Three aspartates stand in a row on a helix of the target, and the middle one gives this site its character: a dense patch of negative charge. Around it lie greasy side chains, two tryptophans and a lysine. The target is acyl carrier protein from Pseudomonas viridiflava, which may be shown here as a single domain, and the binder is a nanobody. Binding effects described here are inferred by computation, as are the structures; none is observed in an experiment.

Target sequence: MDAEANREELTQEIIELFVSIIGFTPREAVSAQTNFIKDFDIIDDDLTCFMMQVKWRYKLNPDPGWQKIETIDEVVNLVMGKR

Starting binder sequence: DVQLVESGGGLVQPGGSLRLSCAYSGSISSNFAIDWYRQAPGKERELVAGILLARIKRADSTNYADSVKGRFTISRDSAKNTVYLQMNSLKPEDTAVYYCNAAFFGYRGSYDYWGQGTQVTVSS

Co-folded model of the target and the binder:
Amino acid sequence: MDAEANREELTQEIIELFVSIIGFTPREAVSAQTNFIKDFDIIDDDLTCFMMQVKWRYKLNPDPGWQKIETIDEVVNLVMGKR
Amino acid sequence: DVQLVESGGGLVQPGGSLRLSCAYSGSISSNFAIDWYRQAPGKERELVAGILLARIKRADSTNYADSVKGRFTISRDSAKNTVYLQMNSLKPEDTAVYYCNAAFFGYRGSYDYWGQGTQVTVSS
Repeated sequence: MDAEANREELTQEIIELFVSIIGFTPREAVSAQTNFIKDFDIIDDDLTCFMMQVKWRYKLNPDPGWQKIETIDEVVNLVMGKR
Repeated sequence: DVQLVESGGGLVQPGGSLRLSCAYSGSISSNFAIDWYRQAPGKERELVAGILLARIKRADSTNYADSVKGRFTISRDSAKNTVYLQMNSLKPEDTAVYYCNAAFFGYRGSYDYWGQGTQVTVSS
């Protein structure tokens, strides 16, 4: 129960961060299943900015699993599975 | 490939200053983030300071850990392909190996690269 509530709250936080940084996506168009490239054609510059802010907001330590992240839900997994 | 070389570490007394350098080379043609981490013996590696090296349309952005805010300053010299960490008012708890990390989150995937680290020791 706490994990599910924590995941939902975290998902909303990460969506809000995404919308703030990307700037052109309406909040209601973004969900956990949003794919940065396929849904919004977000590439290199904006994605790097977003992921840097995720790293800093959640104080993440880097690990090899960062390499293929394309969706909001995958970012949520990264934050929940990492310190 | 990106290559990172840290330098500038050393032994310094409390209250002193050091400037670390992270020289980067290789095929870099887009935005990337340079973050400094540090690791003290027996502790986990932790974020210290970071900079997004932005292209012309986006300004660089910086981040600092609360423990170093106001004392450390991150900057870049694009002509030398180098990011600096100016560390002032050093304390014994700043003692650690300092690493720079370069990260890309790109079209066909994400990459991150690490330097070998440079030792900073703050002691009498």

Numbering runs sequentially along each chain. The aspartates are the target's Asp44, Asp45 and Asp46. At the start, the binder's Arg55 and Arg58 pair with Asp45 and Asp46, its Asp35 pairs with the target's Lys55, and its Phe105 packs among Leu47, Thr48, Met51 and Trp66 of the target. Each design below is compared with the baseline, the best design so far.

## Leu52 in CDR2

Problem: Is binding to the target predicted to be preserved, improved or reduced following L52V?

Solution: Preserved, by prediction. Leu52 packs on the target's Cys49 and Met52, and Val52 packs on the same two residues. The likely reason is that valine, though smaller, is still greasy enough for this patch. The baseline stays as it is.

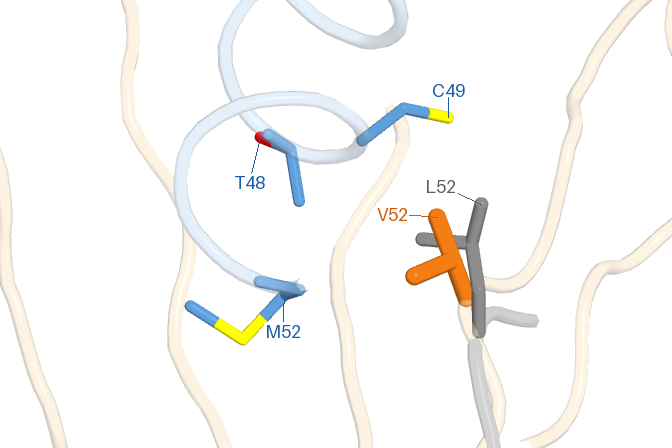
L52V, with the old side chain in gray, the new one in orange and the target's Thr48, Cys49 and Met52 in blue. In every panel, a dashed line is a polar contact in that particular model; the text counts only contacts that most of the models share.

## Arg58 in CDR2

Problem: Does R58T strengthen the predicted binding of the binder to the target?

Solution: No, predicted binding stays about the same. Arg58 forms a salt bridge with the target's Asp46 and packs on Cys49, while Thr58 makes no steady contact. Elsewhere, the binder's Phe104 now packs on Asp44. Perhaps the salt bridge adds little overall. The baseline keeps Arg58.

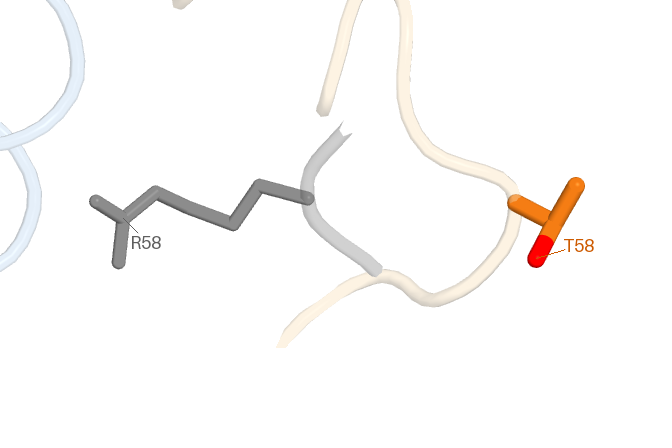
R58T, with the old binder laid over the new pose; no target residue is close enough to be drawn.

## Asn31 in CDR1

Problem: Does the binder bind the target better with N31G, according to the model?

Solution: Yes, better, the model suggests. Asn31 packs on the target's Asp45 and bonds to it through its backbone. Gly31 gives up the side-chain packing but keeps the backbone hydrogen bond, and the binder's Arg55 adds a backbone hydrogen bond to Asp45. The binder's Tyr107 loses its packing on Ile37. One inference is that a side chain at position 31 costs more than it contributes. N31G joins the baseline.

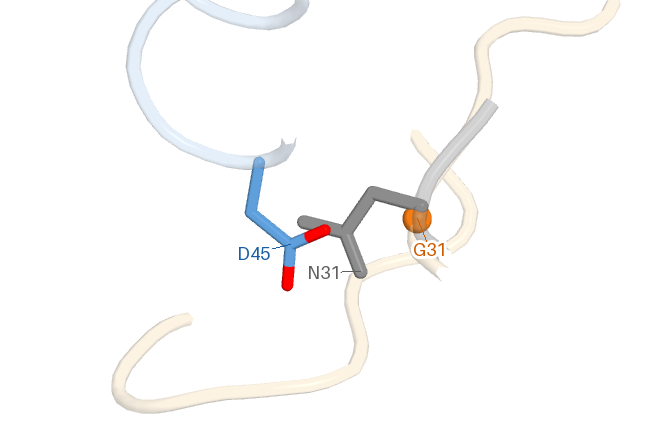
N31G beside the target's Asp45.

## Asp35 in CDR1 and Tyr111 in CDR3

Problem: Identify the impact of D35N + Y111S on the predicted binding strength of this binder.

Solution: Predicted binding strength decreases. Asp35 has a salt bridge with the target's Lys55 and a hydrogen bond to Trp56; Asn35 keeps only the second. Neutral asparagine cannot pair with lysine's charge, which probably hurts. Tyr111 only grazes Gln67, and Ser111 loses even that. The binder also shifts on the target, and the two replacements are not separated, so the blame is shared. The baseline is unchanged.

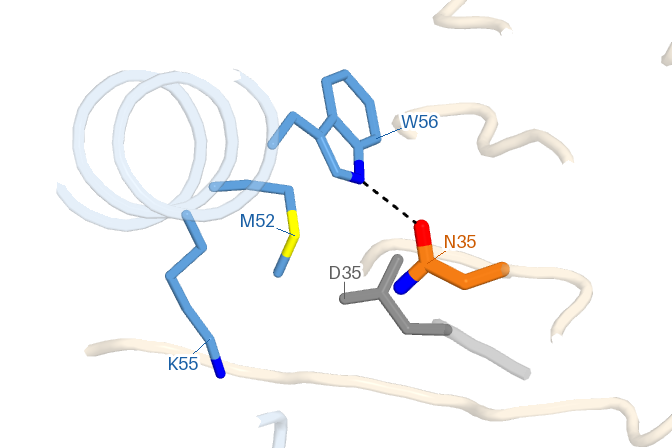
D35N beside the target's Met52, Lys55 and Trp56.

## Ala33 in CDR1, Tyr107 and Ser110 in CDR3

Problem: How does A33G + Y107R + S110T look for predicted binding?

Solution: Unremarkable, with predicted binding unchanged. Gly33 loses Ala33's packing on the target's Met52. Arg107, replacing a tyrosine that has only slight contact with Asp44, gains a salt bridge with Asp41 and a side-chain hydrogen bond to the backbone of Phe40. Thr110 packs on Gln67 as Ser110 does. Gains and losses may cancel, but the combination cannot prove it. The baseline carries none of the three.

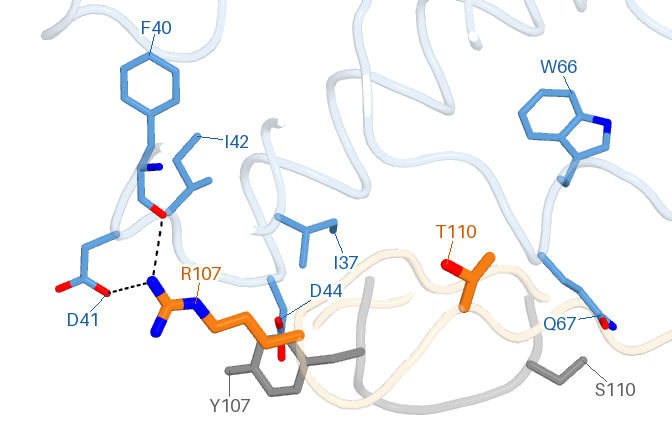
Y107R and S110T near the target's Phe40, Asp41, Asp44, Trp66 and Gln67.

## Ala103 and Phe104 in CDR3

Problem: Rate A103F + F104Y as positive, negative or null for predicted affinity.

Solution: Positive, most likely. Ala103 and Phe104 make only light contact with the target. Phe103 packs on Thr48, Met51, Met52 and Trp66, while Tyr104 packs on Asp44 and hydrogen-bonds to it. A large aromatic ring among greasy residues and a polar hydroxyl near an aspartate both plausibly help, though their shares are unknown. The binder's Asn63 also gains a hydrogen bond to Gln53, and its Phe105 gains packing on Phe36. Both replacements join the baseline.

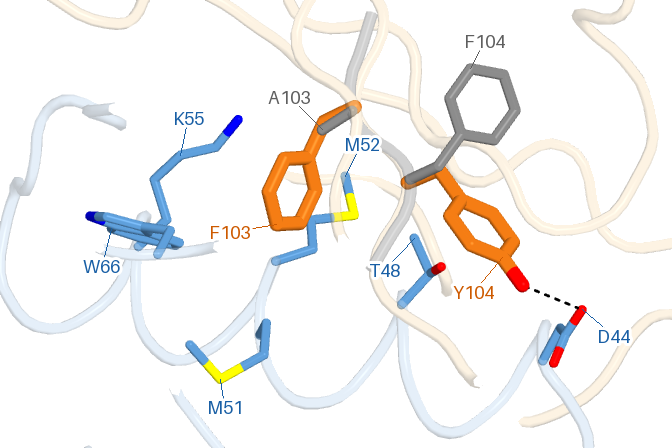
A103F and F104Y near the target's Asp44, Thr48, Met51, Met52 and Trp66.

## Ala33 alone

Problem: Is predicted binding to the target preserved, improved or reduced following A33G?

Solution: Reduced, by prediction. With no other replacement alongside, Gly33 again loses the packing on the target's Met52. The binder's Arg58 also loses its hydrogen bond to the backbone of Ile21, and Phe103 its packing on Thr48. Losing alanine's small greasy methyl is a reasonable explanation. Ala33 stays in the baseline.

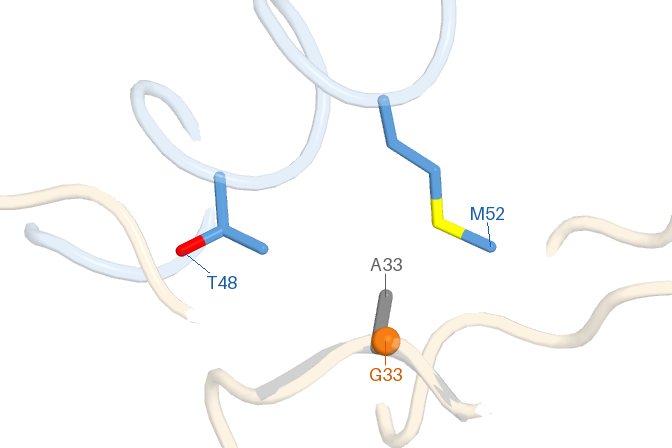
A33G beside the target's Thr48 and Met52.

## Gly106 in CDR3

Problem: Does G106Q strengthen the predicted binding of the binder to the target?

Solution: No, predicted binding gets weaker. Gly106 lightly touches the target's Asp44 and Leu47; Gln106 packs on Asp44, and the binder's Ser110 gains a hydrogen bond to the backbone of Gln67. Against that, the binder's Tyr107 loses both its packing on Ile42 and its hydrogen bond to that residue's backbone, and Asn63 loses its bond to Gln53. The bulkier side chain may disturb its neighbors. The baseline keeps Gly106.

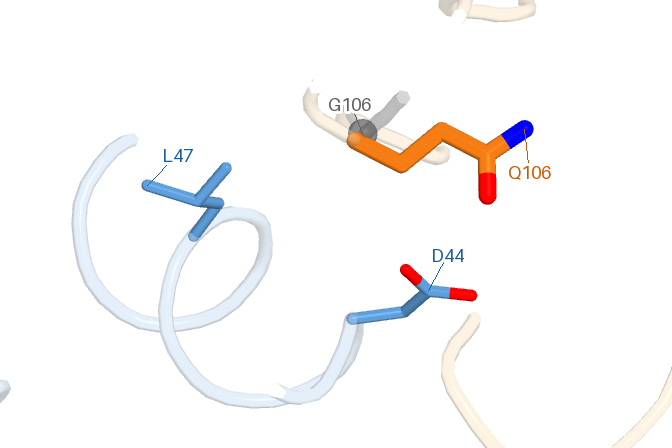
G106Q beside the target's Asp44 and Leu47.

## Ser30 and Asp35 in CDR1, Ser110 in CDR3

Problem: Does the binder bind the target better with S30K + D35F + S110G, according to the model?

Solution: No, far worse, the model suggests. Lys30 gains a salt bridge with the target's Asp44, where Ser30 only brushes Asp45. Phe35 packs on Met52, Lys55 and Trp56 but gives up Asp35's salt bridge with Lys55 and hydrogen bond to Trp56. Gly110 loses most of Ser110's packing on Trp66 and Gln67, and the binder's Tyr104 loses its contacts with Asp44. Phenylalanine has no charge to offer lysine, a likely part of the problem, but the three are not separated. The baseline takes none of them.

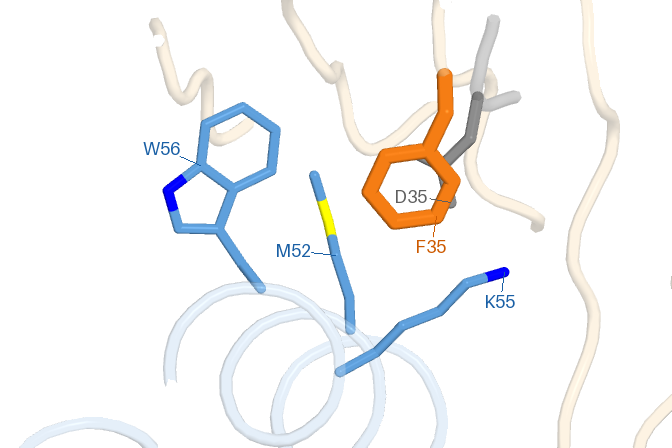
D35F beside the target's Met52, Lys55 and Trp56.

## Leu52 and Ile56 in CDR2, Ser110 in CDR3

Problem: Identify the impact of L52V + I56R + S110V on the predicted binding strength of this binder.

Solution: Predicted binding strength increases. Val52 keeps Leu52's packing on the target's Cys49 but not on Thr48. Neither Ile56 nor Arg56 has a steady target contact. Val110 packs on Trp66 and Gln67, as Ser110 does, and the binder's Phe105 now also packs on Trp66. Valine's greasier surface may suit Trp66 better than serine's, but the contacts barely explain the gain, and no single replacement can claim it. All three join the baseline.

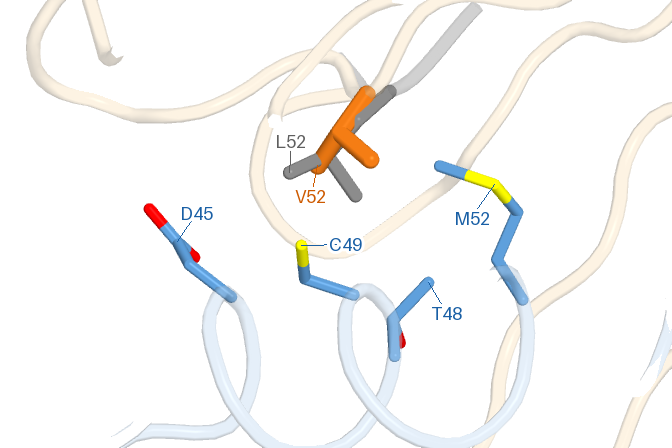
L52V near the target's Asp45, Thr48, Cys49 and Met52.

## Ser30 and Gly31 in CDR1

Problem: How does S30A + G31N look for predicted binding?

Solution: Poor; predicted binding deteriorates. Ala30 loses Ser30's faint touch on the target's Asp45. Asn31 packs on Asp44 and keeps the backbone hydrogen bond to Thr48, but loses Gly31's backbone bond to Asp45. The binder's Asp60 also loses its backbone bond to Gln53. Restoring a side chain at position 31 is a plausible cause, though Ala30 changes at the same time. The baseline keeps Ser30 and Gly31.

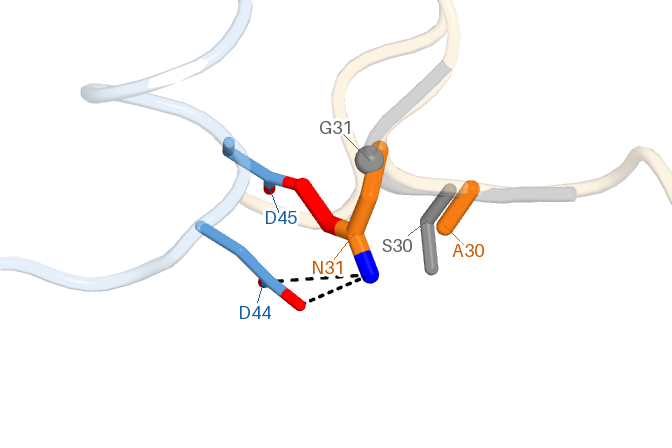
S30A and G31N beside the target's Asp44 and Asp45.

## Phe105 in CDR3

Problem: Rate F105V as positive, negative or null for predicted affinity.

Solution: Negative, most likely, and by a large margin. Phe105 packs on the target's Phe36, Leu47, Met51, Trp66 and Ile69. Val105 still reaches Leu47, Met51 and Trp66 but loses Phe36 and Ile69, along with one of two backbone hydrogen bonds with Thr48. Valine is probably too small to fill the space of an aromatic ring. Phe105 stays in the baseline.

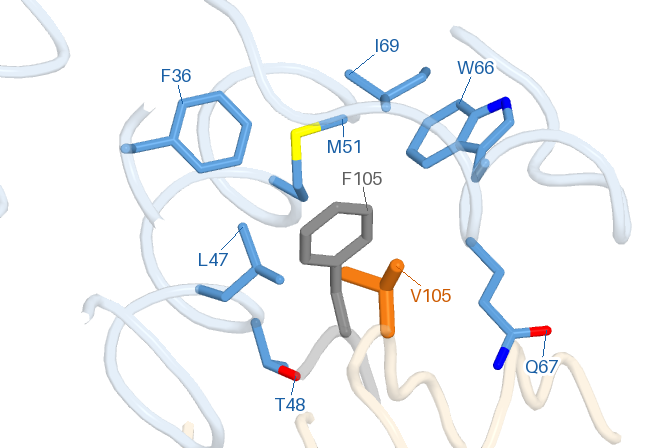
F105V among the target's Phe36, Leu47, Thr48, Met51, Trp66 and Ile69.

## Val52 in CDR2

Problem: Is predicted binding to the target preserved, improved or reduced following V52I?

Solution: Reduced, by prediction. Val52 packs on the target's Cys49; Ile52 packs on Cys49, Asp45 and Thr48. More contact accompanies a weaker prediction, and the contacts don't explain why. The baseline keeps Val52.

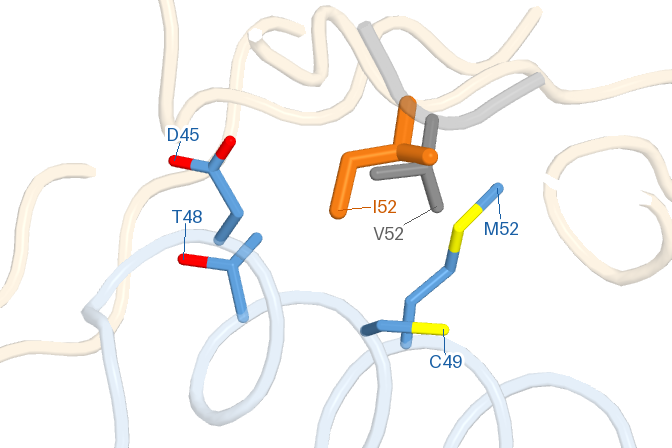
V52I near the target's Asp45, Thr48, Cys49 and Met52.

## Gly31 in CDR1 and Gly50 in CDR2

Problem: Does G31A + G50N strengthen the predicted binding of the binder to the target?

Solution: No, predicted binding gets much weaker. Ala31 packs on the target's Asp45 but loses Gly31's backbone hydrogen bonds to Asp45 and Thr48. Asn50 packs on Met52 and Trp56, where Gly50 hardly meets Trp56. Meanwhile the binder's Asp35 loses its hydrogen bond to Trp56, and Arg55 its salt bridge with Asp45. Added bulk at two glycines may disturb the fit, but their effects are not separated. The baseline keeps both glycines.

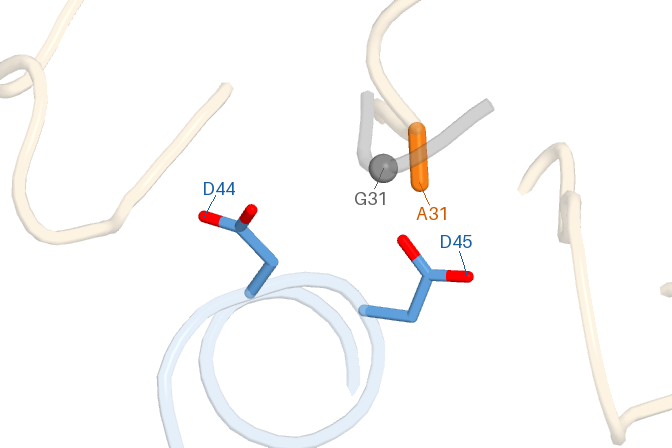
G31A beside the target's Asp44 and Asp45.

## Tyr104 in CDR3

Problem: Does the binder bind the target better with Y104W, according to the model?

Solution: No, far worse, the model suggests. Tyr104 packs on the target's Asp44 and hydrogen-bonds to it; Trp104 only packs. The binder's Arg55 also loses its salt bridge with Asp44, and Gly31 its backbone bond to Asp45. Tryptophan is larger and lacks tyrosine's hydroxyl, which likely matters beside an aspartate. Tyr104 stays in the baseline.

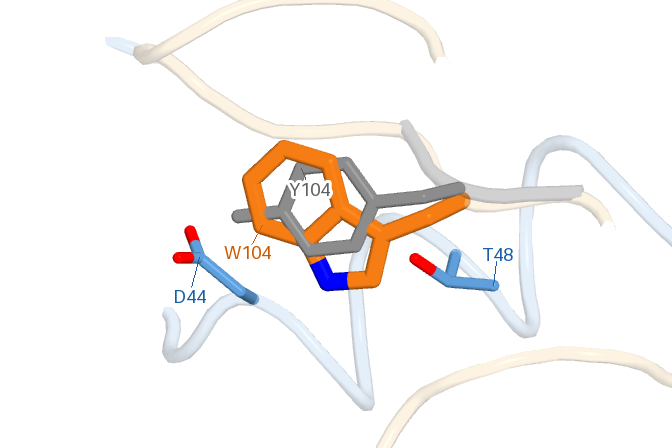
Y104W beside the target's Asp44 and Thr48.

## Arg58 and serine

Problem: Identify the impact of R58S on the predicted binding strength of this binder.

Solution: Predicted binding strength is essentially unaffected. Arg58 has a salt bridge with the target's Asp46 and a side-chain hydrogen bond to the backbone of Ile21. Ser58 has no steady contact, yet the prediction hardly moves, much as with threonine. The arginine's contacts may be offset by the cost of holding a long, charged side chain in place. The baseline keeps Arg58.

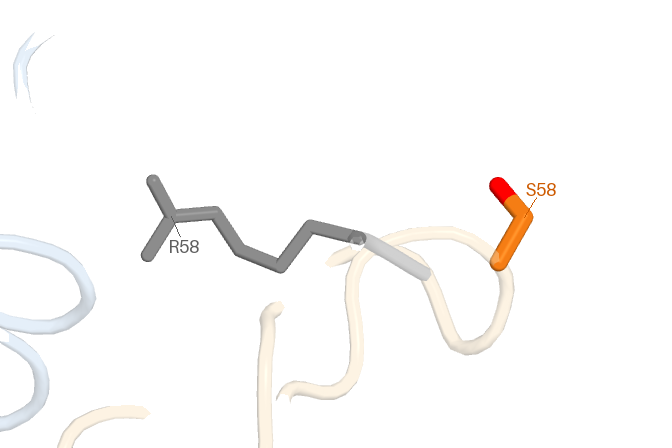
R58S, with the old binder laid over the new pose; no target residue is close enough to be drawn.

## Gly31 and histidine

Problem: How does G31H look for predicted binding?

Solution: Poor; predicted binding deteriorates sharply. His31 packs on the target's Asp45 but loses Gly31's backbone hydrogen bonds to Asp45 and Thr48. The binder's Arg55 loses its salt bridge with Asp44, and Arg58 its bond to the backbone of Ile21. Histidine's bulk is the likely obstacle. The baseline keeps Gly31.

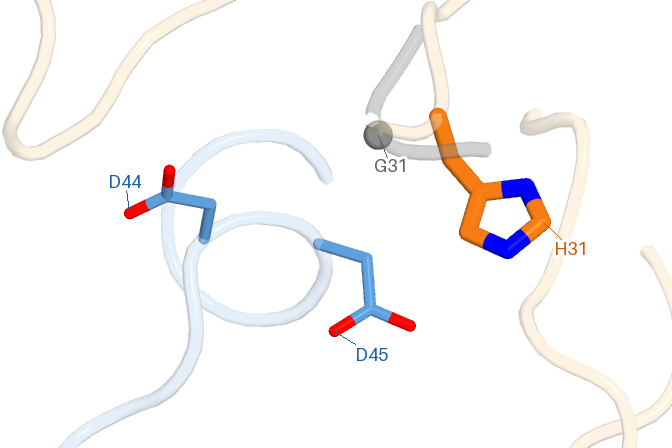
G31H beside the target's Asp44 and Asp45.

## The final design

Problem: Which design is the overall best?

Solution: The one carrying N31G, A103F, F104Y, L52V, I56R and S110V. It is predicted to bind far better than the starting design.

Final binder sequence: DVQLVESGGGLVQPGGSLRLSCAYSGSISSGFAIDWYRQAPGKERELVAGIVLARRKRADSTNYADSVKGRFTISRDSAKNTVYLQMNSLKPEDTAVYYCNAFYFGYRGVYDYWGQGTQVTVSS

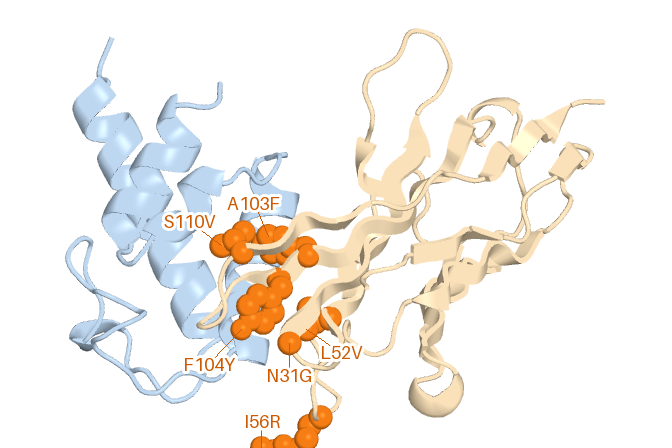
The whole final complex, target in pale blue and binder in pale orange, with the side chains that differ from the start as orange spheres.

## What this target wants

Problem: What do the predictions favor in a binder for this site?

Solution: They favor an aromatic core in CDR3. Phe105 fills a greasy pocket lined by the target's Phe36, Leu47, Met51, Trp66 and Ile69, and valine is a poor substitute. Phe103 and Tyr104 arrive together, so their separate shares are unknown, but tryptophan at 104 is disfavored.

Position 31, beside the aspartates, favors glycine. Asparagine is worse in a direct comparison, as is histidine; alanine fares badly too, though only alongside another replacement. Position 33 favors alanine's small methyl over glycine. Position 35 probably needs a negative charge for the target's Lys55, since both designs lacking it do worse, each with other changes present. Gly106 is best left small.

Position 52 accepts leucine or valine, while isoleucine is disfavored over valine. Position 110 tolerates small side chains, and valine is part of a favorable set. Arg58 appears replaceable, despite its salt bridge.

The broader lesson is to avoid adding bulk beside the aspartates merely to gain contacts: several designs here touch more of the target at the replaced position and are still predicted to bind less well.